Substitutions in a minibinder against an Enterobacter ArsR/SmtB family transcription factor

The target was an ArsR/SmtB family transcription factor from Enterobacter.

Target sequence: MDNAEKHLYSQMGSIARLLGNGHRMEILVHLAEKDLSVNILSALTGLSINNISKHLQTLRHGNFVLCQKKGRSNIYKLADDSIKSFLTSLRFFVESDNGAKDK

Starting binder sequence: SPRTQRQIRETRRTVRILVAEVRAATRAAKQAVADSGGSERRKLRLRLLLNVIGSFLIFALHVIKRATINELRAADQ

Folding the sequences together gives this model.
Amino acid sequence: MDNAEKHLYSQMGSIARLLGNGHRMEILVHLAEKDLSVNILSALTGLSINNISKHLQTLRHGNFVLCQKKGRSNIYKLADDSIKSFLTSLRFFVESDNGAKDK
Amino acid sequence: SPRTQRQIRETRRTVRILVAEVRAATRAAKQAVADSGGSERRKLRLRLLLNVIGSFLIFALHVIKRATINELRAADQ
Repeated sequence: MDNAEKHLYSQMGSIARLLGNGHRMEILVHLAEKDLSVNILSALTGLSINNISKHLQTLRHGNFVLCQKKGRSNIYKLADDSIKSFLTSLRFFVESDNGAKDK
Repeated sequence: SPRTQRQIRETRRTVRILVAEVRAATRAAKQAVADSGGSERRKLRLRLLLNVIGSFLIFALHVIKRATINELRAADQ
């Protein structure tokens, strides 16, 4: 196994860890609708500004989000439209499982 | 550097090819589900799962592309 393959597995592991947190998923869902600041994300999620900032830094380091300064605020956005497609597909699958179980 | 710029272009091209291949494989798998036996509920769930798998692979490819390009630029100083 060469260094390129080990790097690939490391990237795959990082992606899995980033997606395995419900707070980060909620943040990503909000960013899929609109580019948002830490303050607005804090208000939407009910999480503290410190919590949101830590999650956003984790997502930024993992290349899930980008940060752009607009005036005095840091505005976050999804790094690529492909994550929006993934989040939408995942939501539909989960919702179909809950609603289609005939429970 | 010219070598770094060539590597970046090659990375982008490779990811474009892989994304197209994932899309083609996803379409083929969804067609196979549509042609299979089974209940409409089962077919729906399989189609939605294929959408999750396909979109995840495309998203992961874009993350890997971005990470690779960032590393190439960092190594170039």

All structures and changes in binding were computed predictions, not laboratory measurements.

1. The first variant, Arg41 to Asp with Glu71 to Tyr in the binder's second helix, was predicted to impair binding. Tyr71 lay against target His7, which the glutamate had only grazed, while Asp41 lost the arginine's faint contact with target Ala100 and Lys101. Small gains elsewhere, including a salt bridge from Arg66 to target Asp80, left the decline unexplained. The starting design remained the parent sequence.

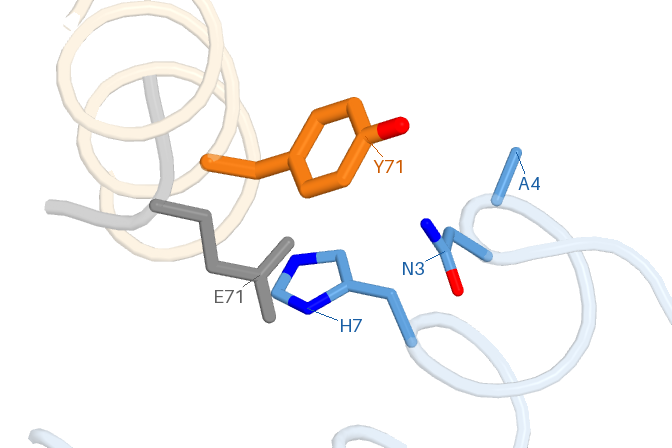
Glu71 to Tyr near target Asn3, Ala4 and His7, with the old side chain gray, the new one orange and target residues blue. Here and below, any dashes link polar atoms that lie close in one sampled model; the text goes by what most predictions agree on, which may be fewer bonds.

2. Phe56 to Tyr with Arg66 to Ser was predicted to be strongly deleterious, and no reliable complex was obtained. Phe56 had rested on hydrophobic target residues Ile15, Leu19 and Phe86, and Arg66 had hydrogen-bonded to the backbone of target Ala79. A hydroxyl may have suited the nonpolar patch poorly, and serine probably lacked the arginine's reach.

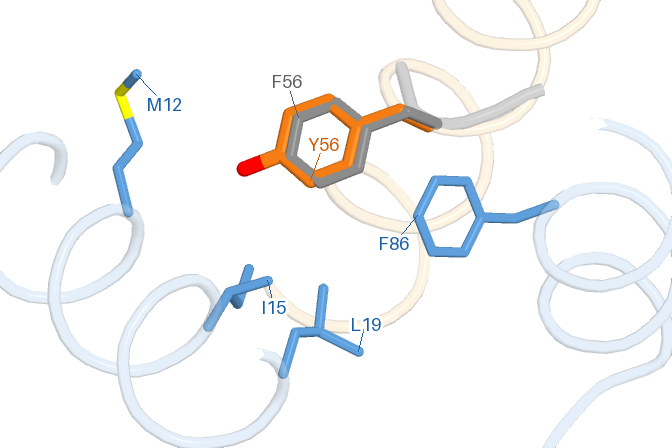
Phe56 to Tyr beside target Met12, Ile15, Leu19 and Phe86.

3. With Ala60 to Met and Arg66 to Gln, the modelled interaction got weaker. Met60 made fuller contact with target Ile15 than alanine had. Gln66 stayed against target Asn63 but lost Ala79 and its backbone hydrogen bond, which may have outweighed the added packing.

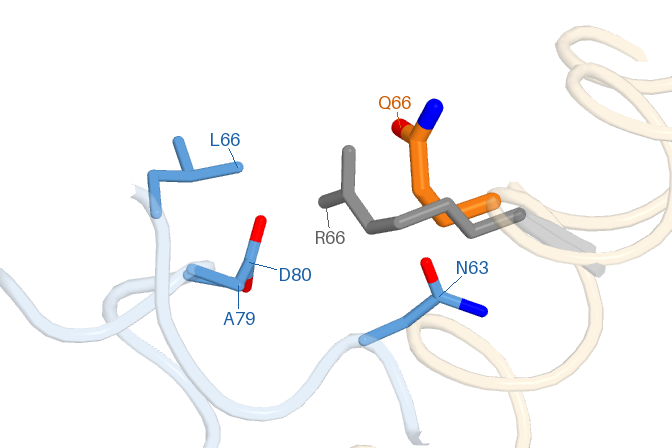
Arg66 to Gln near target Asn63, Ala79 and Asp80.

4. Arg41 to Gln with Ile58 to Gln was far inferior by the score, leaving the binder's placement uncertain. Arg41 had only brushed target Ala100 and Lys101, and Ile58 target Ser82, so the contacts did not account for so large an effect.

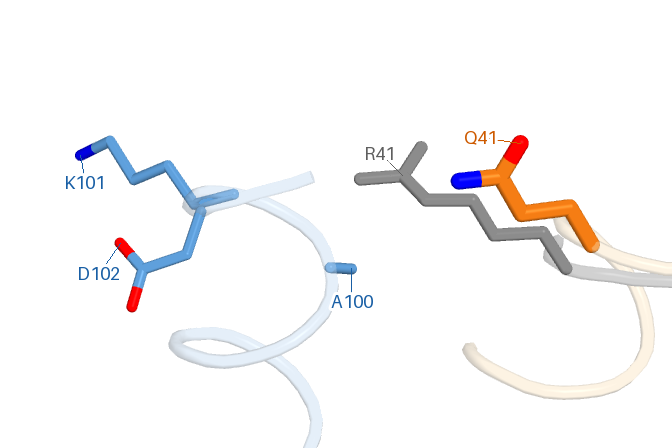
Arg41 to Gln near target Ala100, Lys101 and Asp102.

5. Leu18 to Met with Phe59 to Leu was predicted to improve binding greatly. Position 18, in the first helix, had no persistent target contact with either side chain. Leu59 kept the phenylalanine's hydrophobic partners, target Phe64, Ile83 and Phe86, but no longer met Ser82, while Ser55 lost contact with target Ser85. The smaller side chain may have fitted this site more easily, although a contribution from Met18 could not be excluded. This variant became the parent sequence.

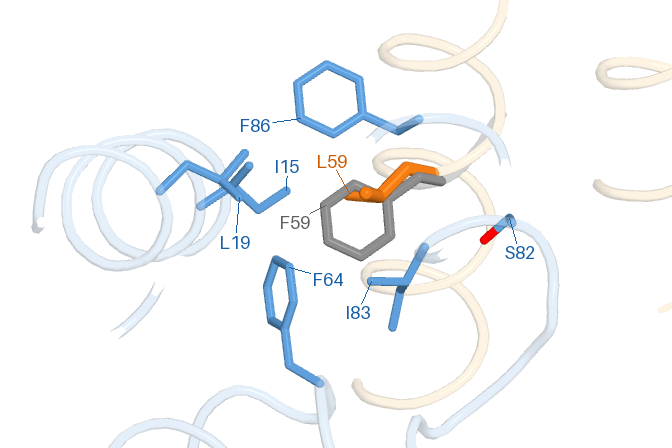
Phe59 to Leu among target Ile15, Leu19, Phe64, Ser82, Ile83 and Phe86.

6. Relative to the new parent, Leu48 to Phe with Ala67 to Ile was predicted to be deleterious. Phe48 retained target Phe92 and Phe93 and also reached Ser96, whereas position 67 stayed at the fringe of target Gln11 and Asn63. Arg66 lost its packing against target Ala79, possibly because the added bulk shifted the helix.

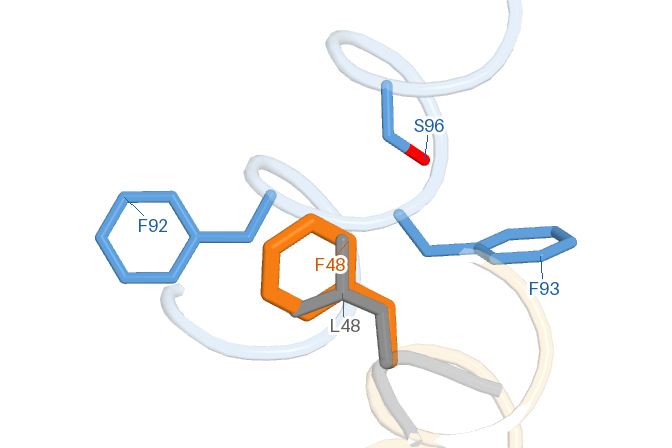
Leu48 to Phe beside target Phe92, Phe93 and Ser96.

7. The modelled interaction became much weaker with Phe56 to Asn and Leu59 to Met, and no dependable binding arrangement emerged. The original residues had together covered target Ile15, Leu19, Phe64, Ile83 and Phe86. Methionine preserved hydrophobic character, so the small, polar asparagine was the likelier cause.

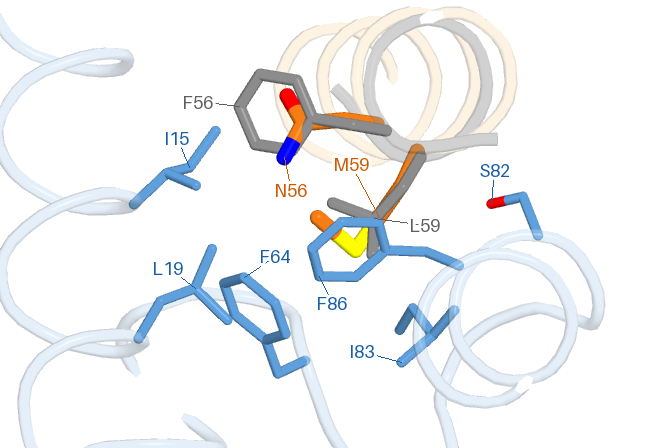
Phe56 to Asn and Leu59 to Met near target Ile15, Leu19, Phe64, Ile83 and Phe86.

8. Ala60 to Val with Asn70 to Lys was predicted to be neutral. Val60 sat more fully against target Ile15, while Lys70 gave up the hydrogen bond to target Asn63 and merely skimmed that residue and His61. The effects may have cancelled, or both may have been small. The parent sequence was retained.

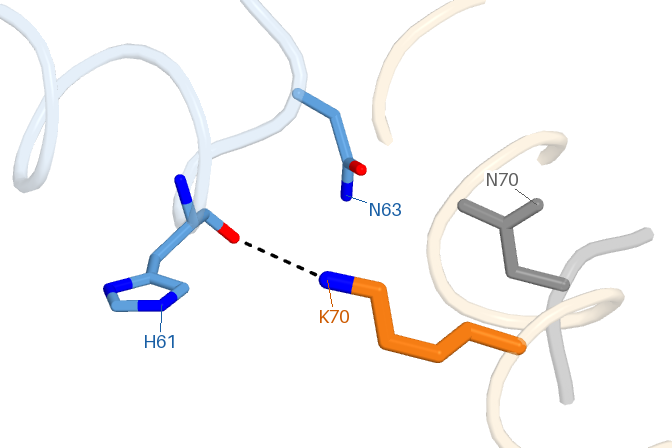
Asn70 to Lys near target His61 and Asn63.

9. Ser55 to Ala with Ile58 to Leu proved inferior by the score. Ala55 added target Ser85 to the existing Phe86 contact, and position 58 remained marginal to target Ser82. Elsewhere, His62 traded target Ser82 for Ala79 and a hydrogen bond to the Asn63 backbone, Arg66 lost target Ala79, and Leu48 lost target Phe92. This rearrangement may have cost more than it gained.

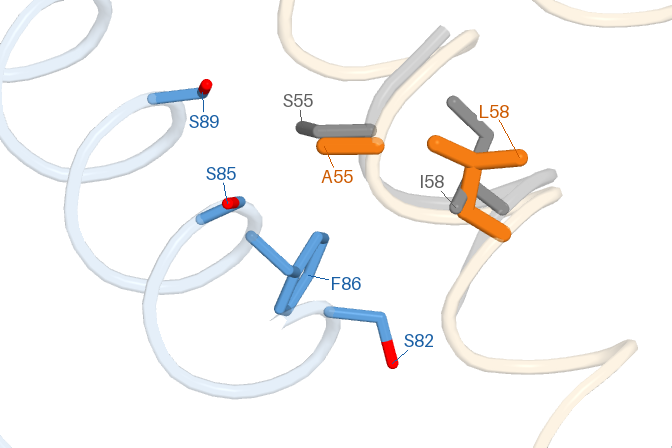
Ser55 to Ala and Ile58 to Leu near target Ser82, Ser85, Phe86 and Ser89.

10. Arg41 to Glu, combined with the reversion Leu59 to Phe, was predicted to impair binding severely. Glu41 lost the contact that arginine made with target Ala100 in this parent. Phe59 added target Leu19 and Ser82 to the leucine's partners, so broader contact did not ensure a better prediction. The result agreed with a preference for leucine, though the charge reversal could also have contributed.

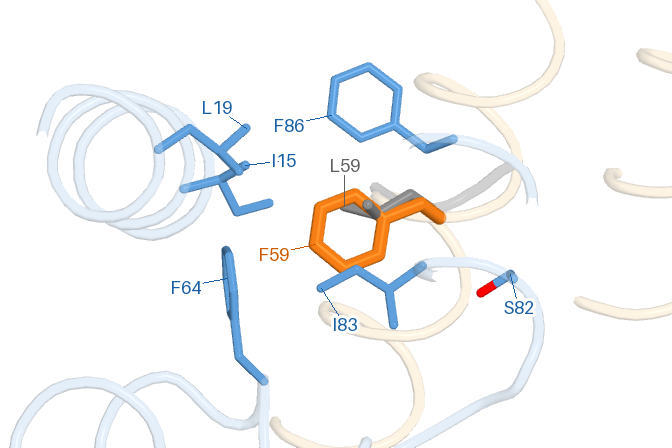
Leu59 to Phe among target Ile15, Leu19, Phe64, Ser82, Ile83 and Phe86.

11. Ile58 to Leu with Glu71 to Phe weakened the modelled interaction. In this parent Glu71 hydrogen-bonded to target His7, which phenylalanine could not do and only grazed. Leu58 still scarcely met target Ser82, but the contact changes at Leu48, His62 and Arg66 seen in variant 9 recurred, suggesting that they stemmed from the shared leucine.

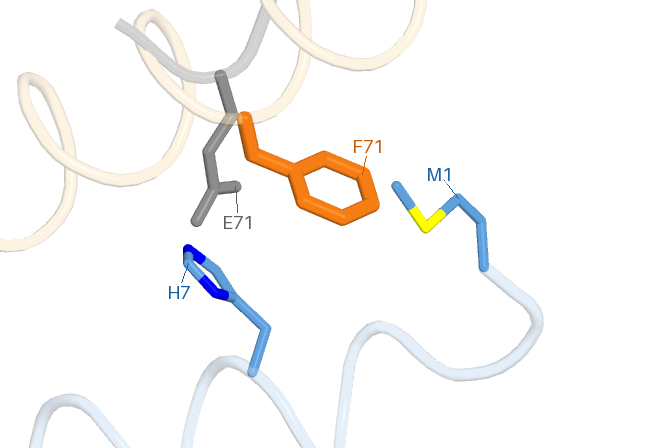
Glu71 to Phe near target Met1 and His7.

12. For His62 to Leu with Thr68 to Glu, the prediction was strongly deleterious, and the binder could not be placed with confidence. His62 had lain against target Asp80 and Ser82, while Thr68 had only brushed target Gln11. Leucine, unable to hydrogen-bond, was plausibly a poor match for the polar Asp80 and Ser82, but its effect was not isolated.

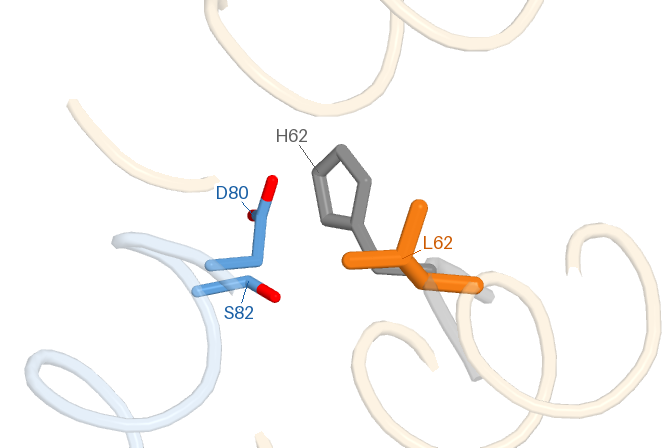
His62 to Leu beside target Asp80 and Ser82.

13. Val52 to Phe with Asn70 to Ala was far inferior by the score. Phe52 kept target Ser89 and Leu90 but exchanged Phe93 for Phe86, and Ala70 lost the hydrogen bond to target Asn63. Since variant 8 had lost that bond without a net penalty, an oversized ring at position 52 was the more probable explanation.

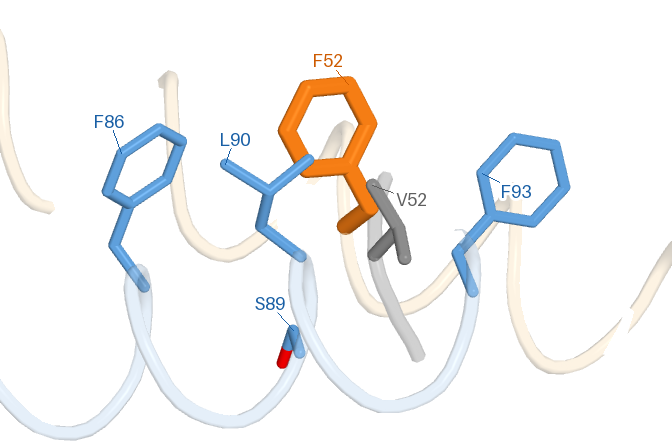
Val52 to Phe among target Phe86, Ser89, Leu90 and Phe93.

14. Binding was predicted to be impaired by Leu49 to Tyr with Glu71 to Asp. Tyr49 rested on target Phe93 as leucine had, gaining no new partner. Asp71 lost the hydrogen bond and packing with target His7, presumably because it kept the glutamate's charge but not its length.

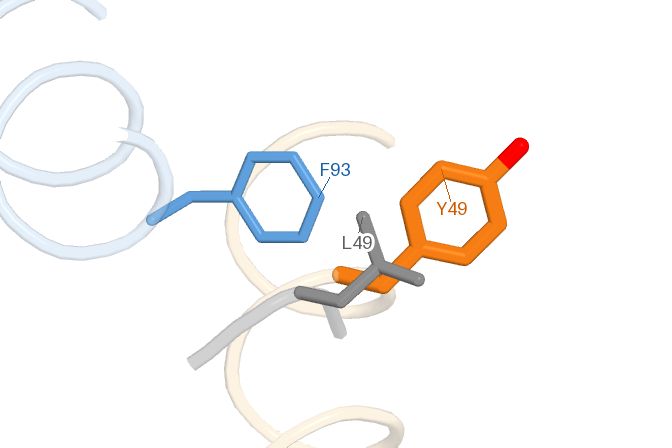
Leu49 to Tyr beside target Phe93.

15. Phe56 to Asn with Arg66 to Ala made the modelled interaction much weaker and yielded no trustworthy complex. The pair removed the ring covering target Ile15, Leu19 and Phe86, along with an arginine that, in this parent, hydrogen-bonded to the target Asn63 backbone and formed a salt bridge with Asp80. Either loss might have sufficed.

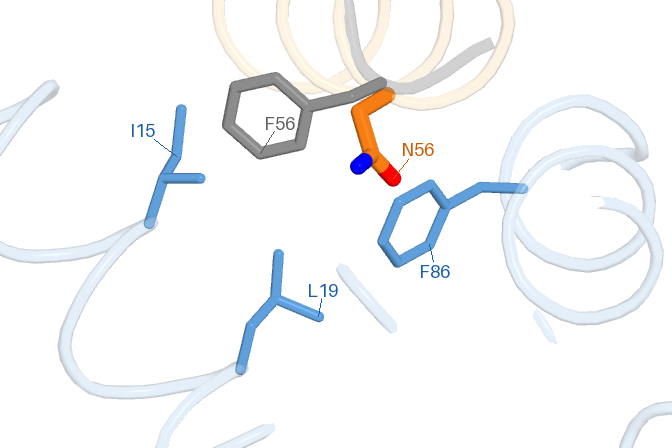
Phe56 to Asn near target Ile15, Leu19 and Phe86, with the variant superimposed on the parent's pose.

16. Phe56 to Tyr with Leu59 to Met was predicted to be deleterious. Tyr56 kept the phenylalanine's target partners, and Met59 added target Ser82 to those of leucine. Ser55 gained a hydrogen bond to target Ser89, while Leu48 lost target Phe92. Unlike variant 7, which also carried Met59, this one retained a defined complex, suggesting that an aromatic ring at position 56 mattered.

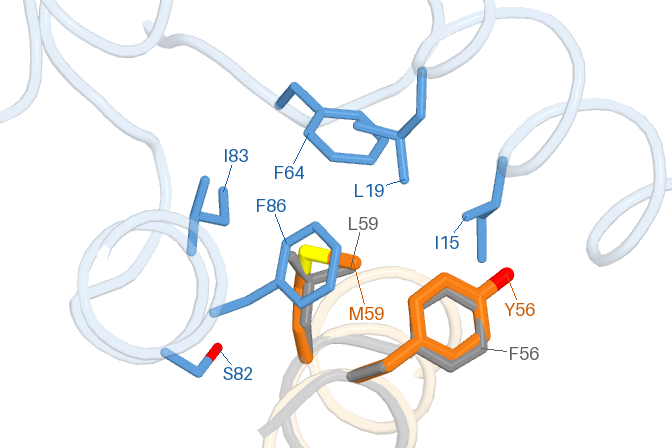
Phe56 to Tyr and Leu59 to Met near target Ile15, Leu19, Phe64, Ser82, Ile83 and Phe86.

17. The modelled interaction got far weaker with Arg45 to Glu and Ile58 to Leu. Glu45 lost the salt bridge to target Asp97 and only skimmed Phe93, and Leu48 lost target Phe93. His62 and Arg66 shifted as in the earlier Leu58 variants. Because those had declined less, placing a negative charge near target Asp97 probably added to the penalty.

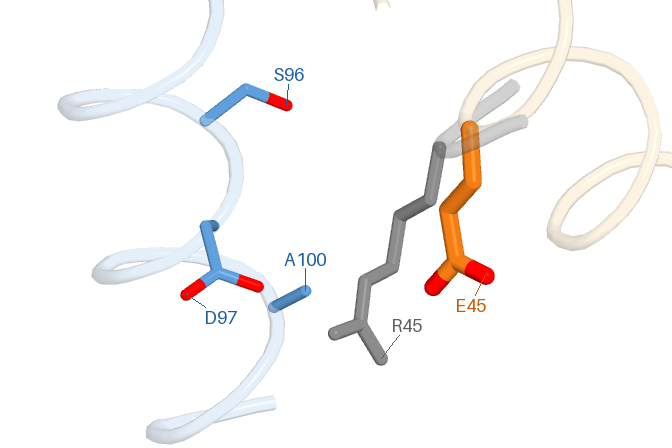
Arg45 to Glu near target Ser96, Asp97 and Ala100.

18. Leu59 to Phe with His62 to Asn was inferior by the score. Asn62 stayed against target Asp80 and hydrogen-bonded to Ser82, and Ser55 gained a hydrogen bond to target Ser89. Phe59 again extended to target Leu19 and Ser82. As the new polar contacts looked favorable, the bulkier ring was the likelier liability.

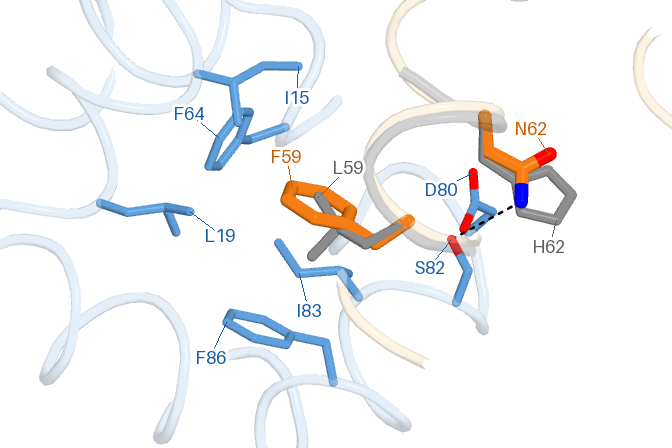
Leu59 to Phe and His62 to Asn near target Leu19, Phe64, Asp80, Ser82, Ile83 and Phe86.

19. Ser55 to Thr with His62 to Asn was predicted to be beneficial. Thr55, larger by a methyl group, contacted target Ser85 as well as Phe86. Asn62 again lay against target Asp80 and replaced the histidine's packing on Ser82 with a hydrogen bond, this time with Leu59 in place. Neither substitution was tested alone, and both were carried forward.

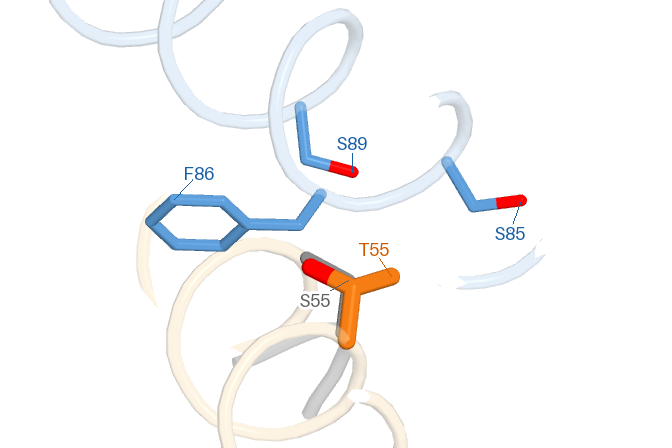
Ser55 to Thr beside target Ser85, Phe86 and Ser89.

Variant 19 was the best design overall and was predicted, with a confidently modelled interface, to bind far better than the start. It carried Leu18 to Met, Ser55 to Thr, Phe59 to Leu and His62 to Asn.

Final binder sequence: SPRTQRQIRETRRTVRIMVAEVRAATRAAKQAVADSGGSERRKLRLRLLLNVIGTFLILALNVIKRATINELRAADQ

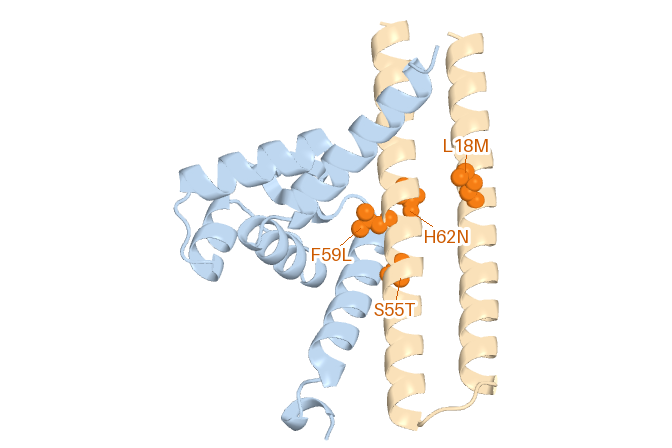
The final complex, with the target pale blue, the binder pale orange and side chains differing from the start as orange spheres.

The predictions favored a binder helix presenting a hydrophobic face of moderate bulk. Leu48, Leu49 and the compact Val52 covered the region of target Leu90, Phe92 and Phe93. Phe56 supplied a nonpolar ring for target Ile15, Leu19 and Phe86, Leu59 an aliphatic fit to target Phe64, Ile83 and Phe86, and Val63 further cover for target Ile15 and Phe64, with the small Thr55 alongside target Ser85.

Around this core, the predictions favored matched polar residues: positive Arg45 for target Asp97, hydrogen-bonding Asn62 for target Ser82, the long Arg66 for target Asn63 and Asp80, and Glu71 for target His7. Positions 60 and 70 appeared more tolerant. With the caveat that substitutions were always paired, the predictions argued against aromatic bulk at 48, 49, 52 or 59, polar groups at 56, acidic residues at 41 or 45, leucine at 58 or 62, and shorter side chains at 66 or 71.